# Reading a helical binder against Ecm29, one substitution at a time

The target here is the N-terminal domain-containing region of proteasome component Ecm29 from flowering plants (Mesangiospermae), a protein known for associating with the proteasome. The binder is a 78-residue minibinder. Every structure and every effect described below was computed, with each effect read from how a structure prediction model judged the interface, and nothing was measured in a laboratory.

Target sequence: MAEPSAAPPAPTDAEREDALDRMLTWLALAEDARLAPLLVRVLPYAITSFASTSTSVRKLAMEILSHINKRVKHRPEISLPMLDLWKIYTESASTSIVRNFCIVYIEMAFERLPSEV

Starting design: MSREAELRLRAERLFLKILAAILDIASEARDSEDEESRERYDKAFDLFEQLFDAANNGSPEEAIKKYEKIMIMAEALS

In silico complex, binder last:
């Protein structure tokens, strides 16, 4: 019996740069009303990219995070993907820096929930 | 709590405070595209790179010393 497929290999730095560039374009073109579902993919990807030793990858990831923060700062109705961030936070493979980025955005996500959640 | 666990917790709390401050500065710098705003963004990214470097190199005690200096610079930049 064949072994179950493993998780896909982690992207290379070049693959991360290409993906982060595309995500910046997606963010620039997205209307605020459609931003929350886009952030489900974009925010975890940018955060996990901070595990990279490449300054270019981290710089692109920071551009994405600063863009997201600007877009959501005065729009508390735009939810953030808290459950996906918790998954990353609890993964044994996550570095300390990645976990710390998760904490920042989990706190922001929590503050955007209705009071009774 | 052991001394080591206390230092690790303190380092994590300082890191988070500095990270939040840097992200605020970087986000606000995107309000315009002039040269001053781009310089502020570049300085914010440079501070993040110092934070990243301090977190990845050295003991929690060494990191805390660097974090305290970075926080002063972030406060001056904000």
């Amino acid at each position: 019996m064949a072994e179950p497929s493993a998780a896909p290999p982690a992207p290379t730095d070049a693959e991360r740069e290409d993906a982060l560039d595309r995500m910046l374009t997606w963010l620039a073109l997205a209307e605020d009303a459609r931003l929350a579902p886009l952030l489900v993919r974009v925010l975890p990807y940018a955060i996990t990219s901070f595990a990279s030793t490449s300054t270019s990858v981290r710089k692109l990831a920071m551009e994405i995070l600063s863009h997201i923060n600007k877009r959501v700062k005065h729009r508390p109705e735009i939810s953030l993907p808290m459950l996906d961030l918790w998954k990353i936070y609890t993964e044994s493979a996550s570095t300390s820096i990645v976990r710390n980025f998760c904490i920042v955005y989990i706190e922001m996500a929590f503050e955007r929930l209705p009071s009774e959640v | 709590m052991s001394r080591e666990a206390e230092l690790r917790l303190r380092a994590e709390r300082l890191f988070l405070k500095i990270l939040a401050a840097i992200l605020d500065i970087a986000s606000e710098a995107r309000d315009s595209e002039d040269e001053e705003s781009r310089e502020r963004y570049d300085k914010a990214f440079d501070l993040f790179e110092q934070l990243f470097d301090a977190a990845n190199n050295g003991s929690p005690e060494e990191a805390i010393k660097k974090y305290e200096k970075i926080m002063i610079m972030a406060e001056a930049l904000s």

In the starting model, two binder helices lay against a largely helical face of the target. From helix 1, Phe15, Leu16, Leu19 and Leu23 lined up along a greasy strip formed by the target's Met62, Leu65, Ile97, Asn100, Phe101, Ile103, Val104 and Tyr105. Helix 2 added Phe45, Phe48 and Phe52, which reached target residues including Phe50, Thr55, Arg58 and Met62. Around this core sat charged pairs: the binder's Glu28 with the target's Lys73, Asp31 with Lys70, and Glu49 with Arg58. Each mutant below was built on the baseline, meaning the best design so far.

1. The first mutant carried Glu12Gln, near the start of the interface on helix 1. Here's the takeaway for Glu12Gln: binding was predicted to improve. Glu12 had made no lasting contact with the target, while Gln12 came lightly against the target's Asn100 and Ile103. A neutral amide may simply suit this uncharged patch better than a carboxylate. Gln12 became part of the baseline.

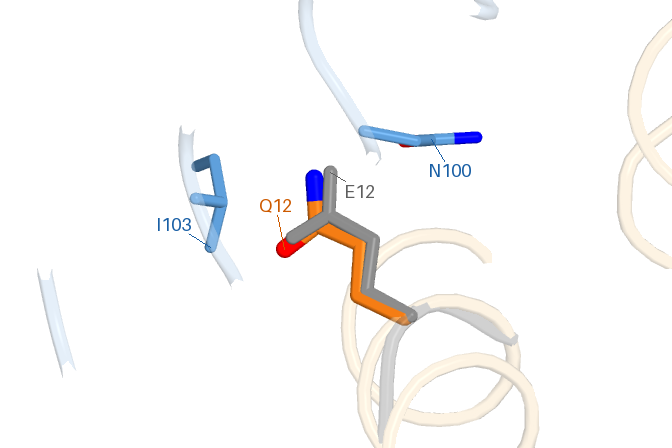
Glu12Gln near the target's Asn100 and Ile103, with the old side chain in gray, the new one in orange and the target's residues in blue. Dashes in these pictures mark polar contacts in a single prediction; only those that persist from model to model count as bonds in the text.

2. Next came Ser27Glu, further along helix 1. Once Ser27Glu was in the sequence, affinity was predicted to be much lower. The residue's own contacts looked the same before and after: a hydrogen bond from its backbone to the target's Ser66, and packing on Lys70. The visible loss was elsewhere, where the binder's Leu19 no longer touched Val104. Glutamate is much bulkier than serine, which may have strained a close fit, but the contacts explain only part of so large a drop. The baseline kept Ser27.

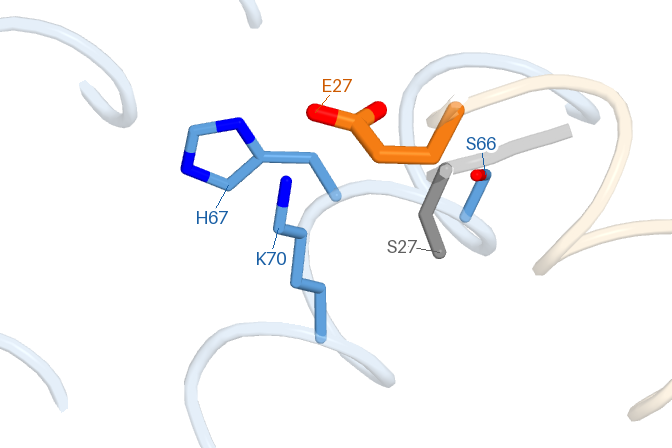
Ser27Glu beside the target's Ser66, His67 and Lys70.

3. This mutant paired Leu19Phe with Asp24Asn, both on helix 1. With the two substitutions, the binder may well bind the target far less avidly, according to the model. Leu19 had packed on the target's Phe101 and Val104, and Asp24 had formed a salt bridge with Lys73. Afterwards the model could not settle where either new side chain belonged. Phenylalanine is larger than leucine and asparagine has no charge to offer a lysine, so either change could have hurt; the pair cannot say which did. Both were dropped.

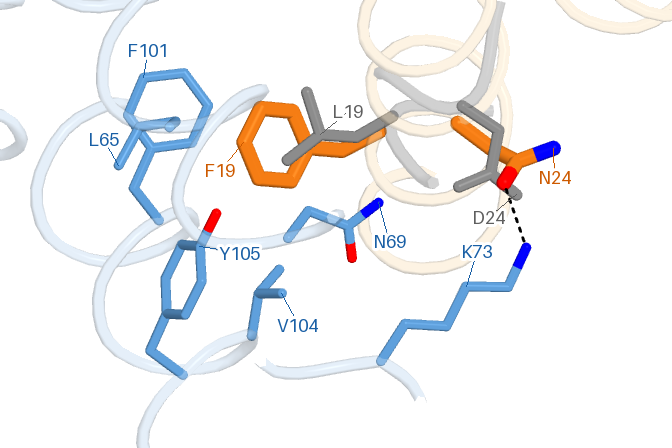
Leu19Phe and Asp24Asn near the target's Leu65, Asn69, Lys73, Phe101, Val104 and Tyr105.

4. Leu16Pro placed a proline within helix 1. Here's the takeaway for Leu16Pro: binding was predicted to deteriorate. Leu16 had packed on the target's Val104, whereas Pro16 leaned on Ile103 instead. One greasy contact had replaced another, so the likelier problem is that proline fits poorly inside a helix. Leu16 stayed in the baseline.

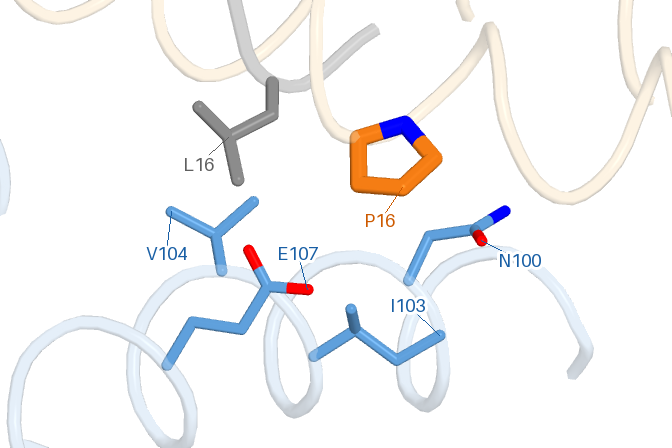
Leu16Pro near the target's Asn100, Ile103, Val104 and Glu107.

5. Two helix 2 residues changed together here, Tyr41Thr and Glu49Val. Once both were in the sequence, affinity was predicted to be much lower. Tyr41 had packed on the target's Met62, and Glu49 had held a salt bridge with Arg58. Neither Thr41 nor Val49 kept a steady contact. Threonine is smaller than tyrosine, and valine cannot pair with an arginine's charge, but the blame cannot be divided between them. The baseline was unchanged.

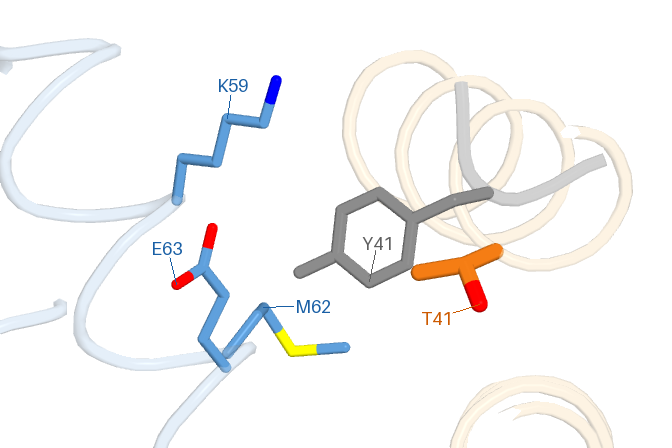
Tyr41Thr near the target's Lys59, Met62 and Glu63.

6. Leu23Pro put a proline further along helix 1. With Leu23Pro, the binder may well bind the target far less avidly, by the model's estimate. Leu23 had packed on the target's Met62, Leu65 and Ser66, with a backbone hydrogen bond to Ser66. Pro23 kept most of this, but the whole pose shifted. The binder's Leu19, Ala20 and Ile22 picked up new contacts, while Ser27 lost Lys70, Phe45 lost Met62 and Phe52 lost Arg58. Proline's tendency to disrupt helices would fit such a wide rearrangement. Leu23 was retained.

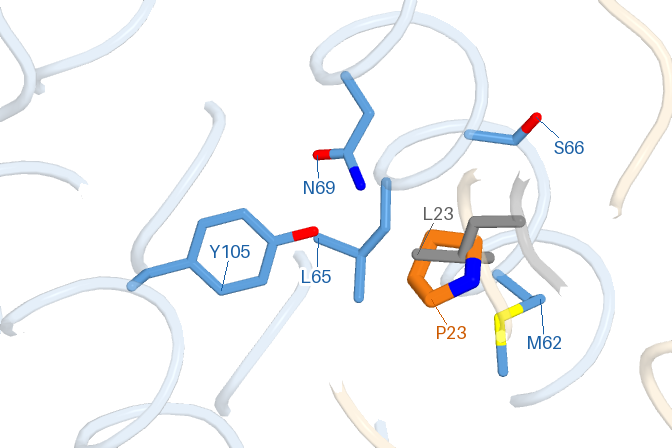
Leu23Pro near the target's Met62, Leu65, Ser66, Asn69 and Tyr105.

7. The next mutant combined Leu16Lys on helix 1 with Phe52Asp on helix 2. Here's the takeaway for this pair: binding was predicted to deteriorate. On paper it gained polar contacts. Lys16 still packed on the target's Val104 and added a salt bridge with Glu107, while Asp52 paired with Arg58. The binder's Tyr41 and Asp42 also found new partners at Lys59. In exchange, Phe52's packing on Phe50 was lost. Burying charge beside greasy residues is costly, which may have outweighed the new pairs, though the two effects cannot be separated. Neither change was kept.

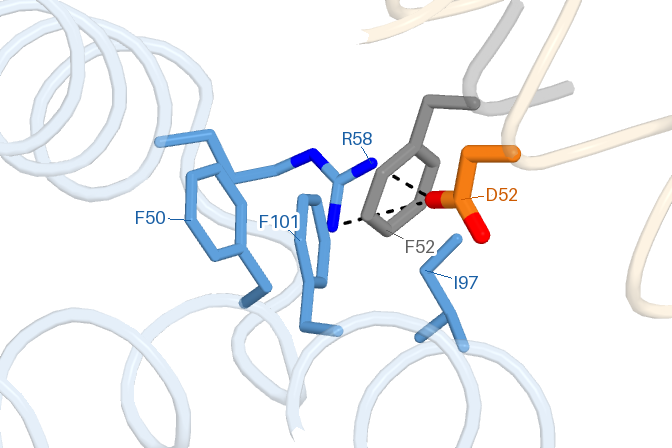
Phe52Asp near the target's Phe50, Arg58, Ile97 and Phe101.

8. Leu23Tyr swapped the same helix 1 leucine for a large aromatic residue. Once Leu23Tyr was in the sequence, affinity was predicted to be much lower. Leu23's packing on the target's Met62, Leu65 and Ser66 gave way to a tyrosine the model could not place with any certainty. Tyrosine is bigger than leucine and carries a hydroxyl, so it may not fit a space that leucine fills. The baseline still carried Leu23.

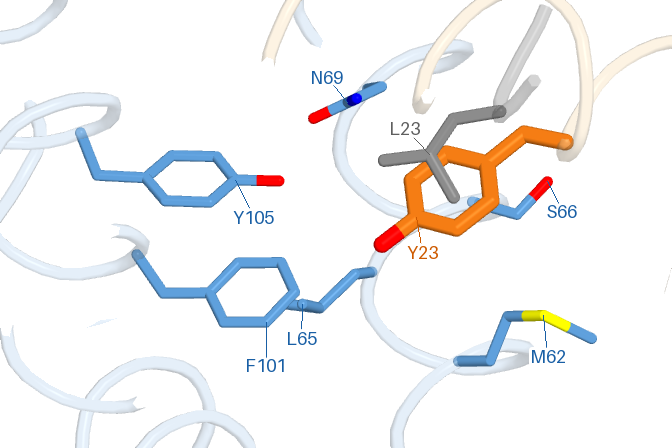
Leu23Tyr near the target's Met62, Leu65, Ser66, Asn69, Phe101 and Tyr105.

9. Leu16Ile made a subtle change on helix 1, one greasy side chain for another of equal size. With Leu16Ile, the binder may well bind the target more avidly, the model suggested. Leu16 had packed on the target's Val104; Ile16 packed on Asn100 and Ile103. The position stayed hydrophobic, and the branched shape of isoleucine may simply match this spot better. Ile16 joined Gln12 in the baseline.

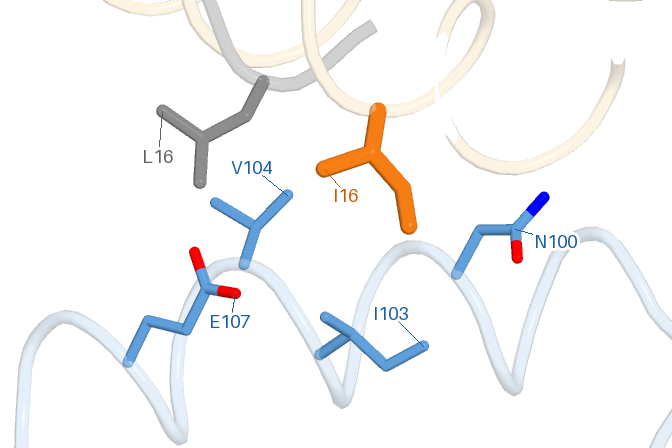
Leu16Ile near the target's Asn100, Ile103, Val104 and Glu107.

10. Asp46Glu lengthened an acidic side chain on helix 2. Here's the takeaway for Asp46Glu: binding was predicted to hold steady. Neither Asp46 nor Glu46 made a steady contact with the target, and the charge was the same, so little change is unsurprising. The baseline kept Asp46.

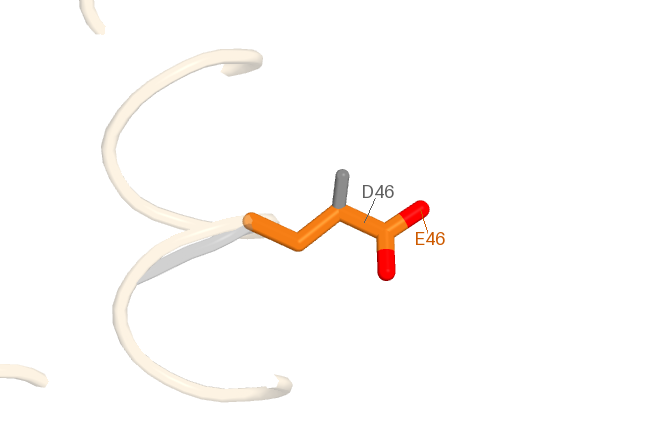
Asp46Glu on helix 2, with no target residue close enough to be drawn.

11. Phe52Ala trimmed an aromatic ring on helix 2 down to a methyl group. Once Phe52Ala was in the sequence, affinity was predicted to be about the same. Phe52 had packed on the target's Arg58 and Ile97, which Ala52 only grazed. Glu49 also lost its salt bridge with Arg58, and Ala55 its contact with Ile97. Against that, the binder's Ile22 gained Met62, and Tyr41 gained packing and a hydrogen bond at Lys59. These gains may have offset the losses. Phe52 remained.

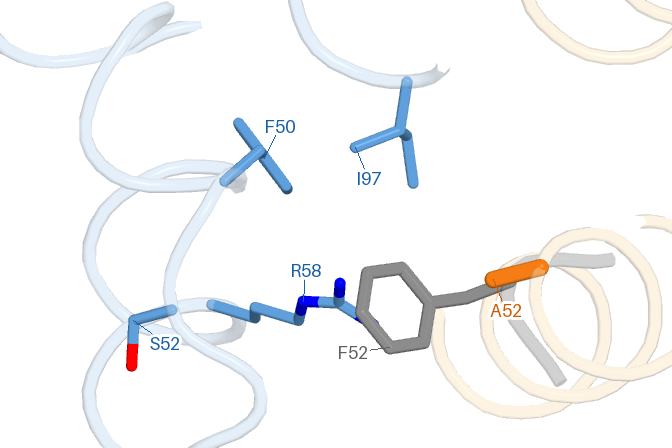
Phe52Ala near the target's Phe50, Ser52, Arg58 and Ile97.

12. Ala26Thr added a hydroxyl on helix 1. With Ala26Thr, the binder may well bind the target just as before, in the model's view. Ala26 had only brushed the target's Ser66, while Thr26 formed a hydrogen bond with it. Meanwhile, Arg30 lost its backbone hydrogen bond to Lys70. One polar contact gained and one lost may roughly cancel. The baseline kept Ala26.

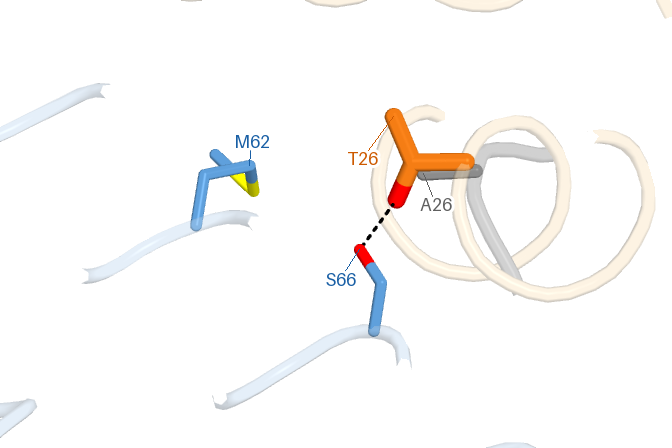
Ala26Thr near the target's Met62 and Ser66.

13. Leu19Ala cut back a core residue of helix 1. Here's the takeaway for Leu19Ala: binding was predicted to hold about steady. Leu19 had packed on the target's Phe101 and Val104, and Ala19 kept only Phe101. Binder neighbors compensated in places: Phe15 reached Phe101, Tyr41 reached Met62 and Phe52 reached Phe50. Others slipped, with Leu23 losing Met62 and Phe45 losing Arg58. The smaller side chain may have let its surroundings resettle. Leu19 stayed.

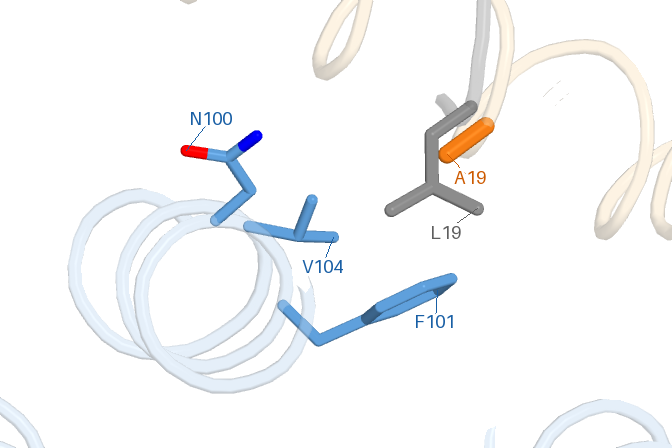
Leu19Ala near the target's Asn100, Phe101 and Val104.

14. Phe45Tyr added a hydroxyl to an aromatic ring on helix 2. Once Phe45Tyr was in the sequence, affinity was predicted to be about the same. Phe45 had packed on the target's Thr55, Arg58, Lys59 and Met62. Tyr45 kept all but Thr55 and gained a hydrogen bond to the backbone of Lys59. The ring's aromatic character was preserved, which may be what counts most here. Phe45 was kept.

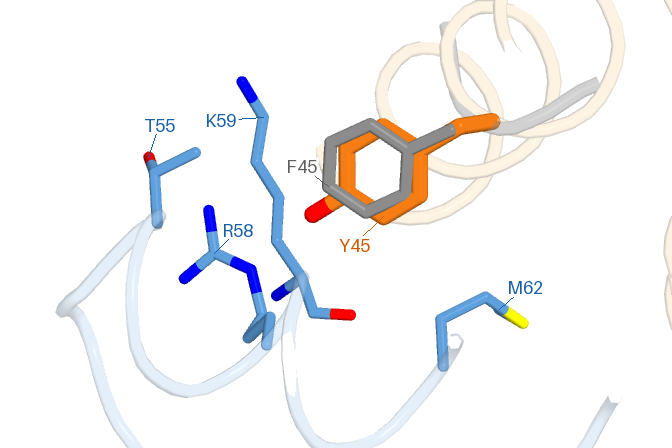
Phe45Tyr near the target's Thr55, Arg58, Lys59 and Met62.

15. Leu19Ile returned to the helix 1 position just tried with alanine. With Leu19Ile, the binder may well bind the target less avidly, the prediction ran. Yet Ile19 packed on the same target residues as Leu19, Phe101 and Val104. The losses fell on its binder neighbors: Leu23 lost Met62, Phe45 lost Arg58, and Tyr41 lost its hydrogen bond to the backbone of Glu63. Some of these were also lost with alanine, at no clear cost, so the contacts do not really explain the result. The baseline held on to Leu19.

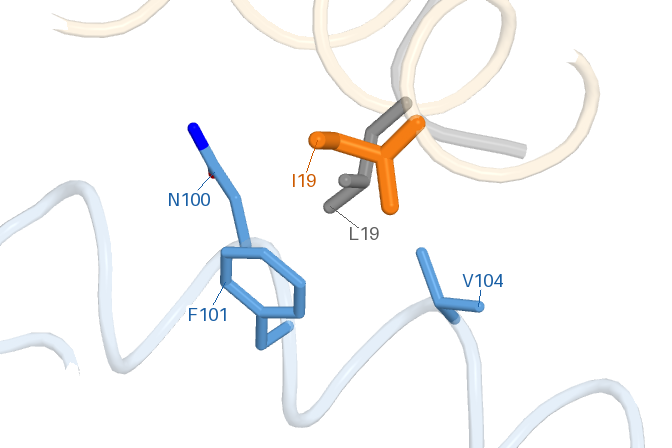
Leu19Ile near the target's Asn100, Phe101 and Val104.

16. This mutant joined Ile16Gln on helix 1 to Phe48Trp on helix 2. Here's the takeaway for the pair: binding was predicted to deteriorate. Ile16 had packed on the target's Asn100 and Ile103, while Gln16 touched Val104. Trp48 kept Phe48's packing on Phe50, Met62 and Phe101, and added a hydrogen bond to the backbone of Arg58. Elsewhere, Leu23 lost Tyr105 and Glu28 lost its salt bridge with Lys73. A polar side chain among greasy neighbors is a plausible weakness, but the pair leaves that unproven. Ile16 and Phe48 stayed.

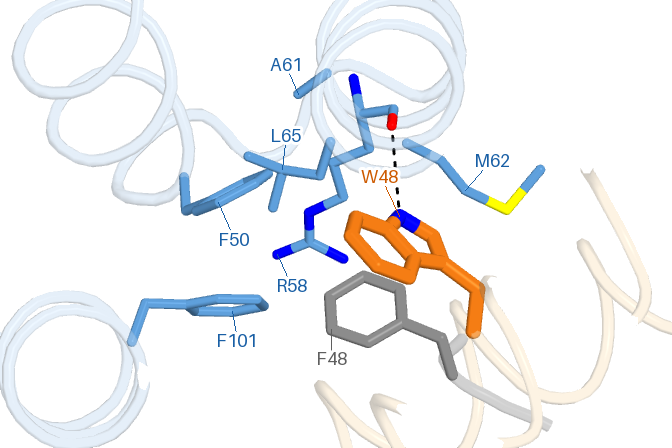
Phe48Trp near the target's Phe50, Arg58, Ala61, Met62, Leu65 and Phe101.

17. Asp31Tyr replaced an acid with an aromatic residue in the loop after helix 1. Once Asp31Tyr was in the sequence, affinity was predicted to be about the same. Asp31 had only lightly touched the target's Lys70, whereas Tyr31 packed on it. The binder's Asp24 and Glu28 gained salt bridges with Lys73 and Lys70, but Arg30 lost His67 and its backbone hydrogen bond to Lys70. Gains and losses may have balanced. Asp31 was retained.

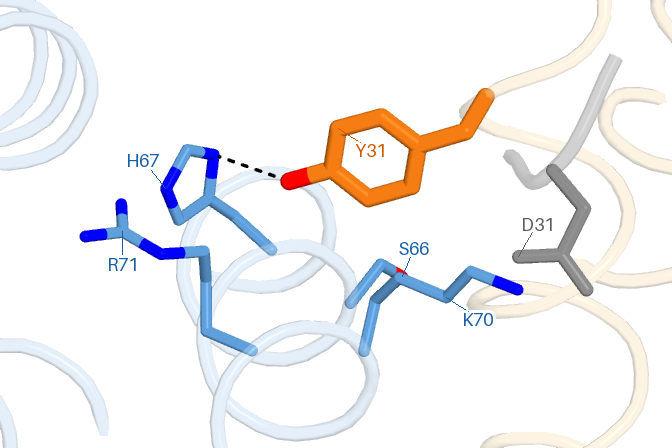
Asp31Tyr near the target's Ser66, His67, Lys70 and Arg71.

18. Ala26Met on helix 1 and Arg30Val in the following loop were made together. With both, the binder may well bind the target more avidly, according to the model. Ala26 had barely met the target's Ser66, but Met26 packed on Met62. Val30 kept everything Arg30 had, namely packing on Ser66 and His67 and the backbone hydrogen bond to Lys70. Asp31 gained a hydrogen bond with His67, while Tyr41 lost its own to the backbone of Glu63. Extra greasy contact from methionine may have helped, and removing a positive charge near Lys70 may have too; the pair does not separate them. Both entered the baseline.

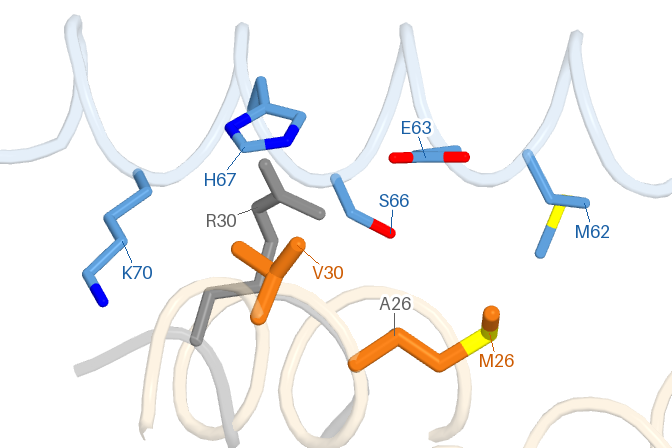
Ala26Met and Arg30Val near the target's Met62, Glu63, Ser66, His67 and Lys70.

19. The last mutant combined Gln12Tyr on helix 1 with Glu49Gly on helix 2. Here's the takeaway for the pair: binding was predicted to deteriorate sharply. Gln12 had formed a hydrogen bond with the target's Asn100, and Glu49 had a hydrogen bond with Thr55 plus a salt bridge with Arg58. Tyr12 and Gly49 held no steady contact, and nearby Phe48 lost Arg58 while Ala55 lost Ile97. Glycine has no side chain with which to replace glutamate's polar contacts, but Tyr12 may share the blame. Neither was carried forward.

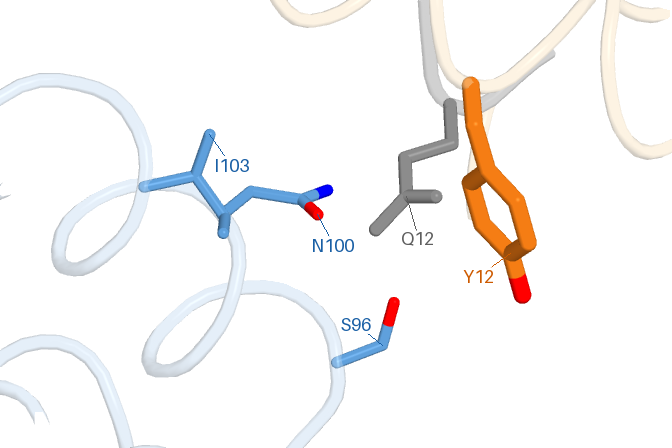
Gln12Tyr near the target's Ser96, Asn100 and Ile103.

The best design overall was therefore the baseline from the eighteenth mutant, with Glu12Gln, Leu16Ile, Ala26Met and Arg30Val. It was predicted to bind far better than the starting design, and the model was confident in its interface.

Final design: MSREAELRLRAQRLFIKILAAILDIMSEAVDSEDEESRERYDKAFDLFEQLFDAANNGSPEEAIKKYEKIMIMAEALS

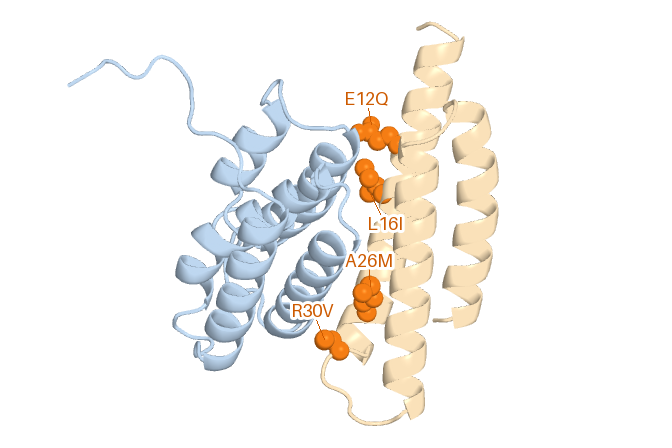
The whole final complex, with the target in pale blue, the binder in pale orange and the side chains that differ from the start as orange spheres.

What does this target want from a binder? The predictions favor a greasy ridge along helix 1, set against the target's Met62, Leu65, Ile97, Phe101, Ile103 and Val104. Leu23 is its clearest fixed point, since proline and tyrosine were each predicted to be far worse there. Position 16 favors a hydrophobic side chain, isoleucine over leucine; proline looked worse, and so did lysine and glutamine, though each of those two came with a second change. Position 19 is harder to read: leucine remained, alanine seemed equivalent, and isoleucine looked worse.

On helix 2, an aromatic residue at 45 suits the patch around Arg58, Lys59 and Met62, with phenylalanine and tyrosine about equal. Phe52 makes contact, but alanine appeared to serve as well. Glu49 is a sensible partner for Arg58, and both pairs that removed it were predicted to be far worse, yet its salt bridge also vanished with Phe52Ala at no apparent cost.

At the edges, the predictions favor a neutral, polar glutamine at 12, a small serine at 27, and methionine at 26 together with valine at 30, with credit for that last pair still shared. The things to avoid are prolines within helix 1, a bulky acid at 27, and trading greasy contacts for charge in the hope that new salt bridges will pay for them.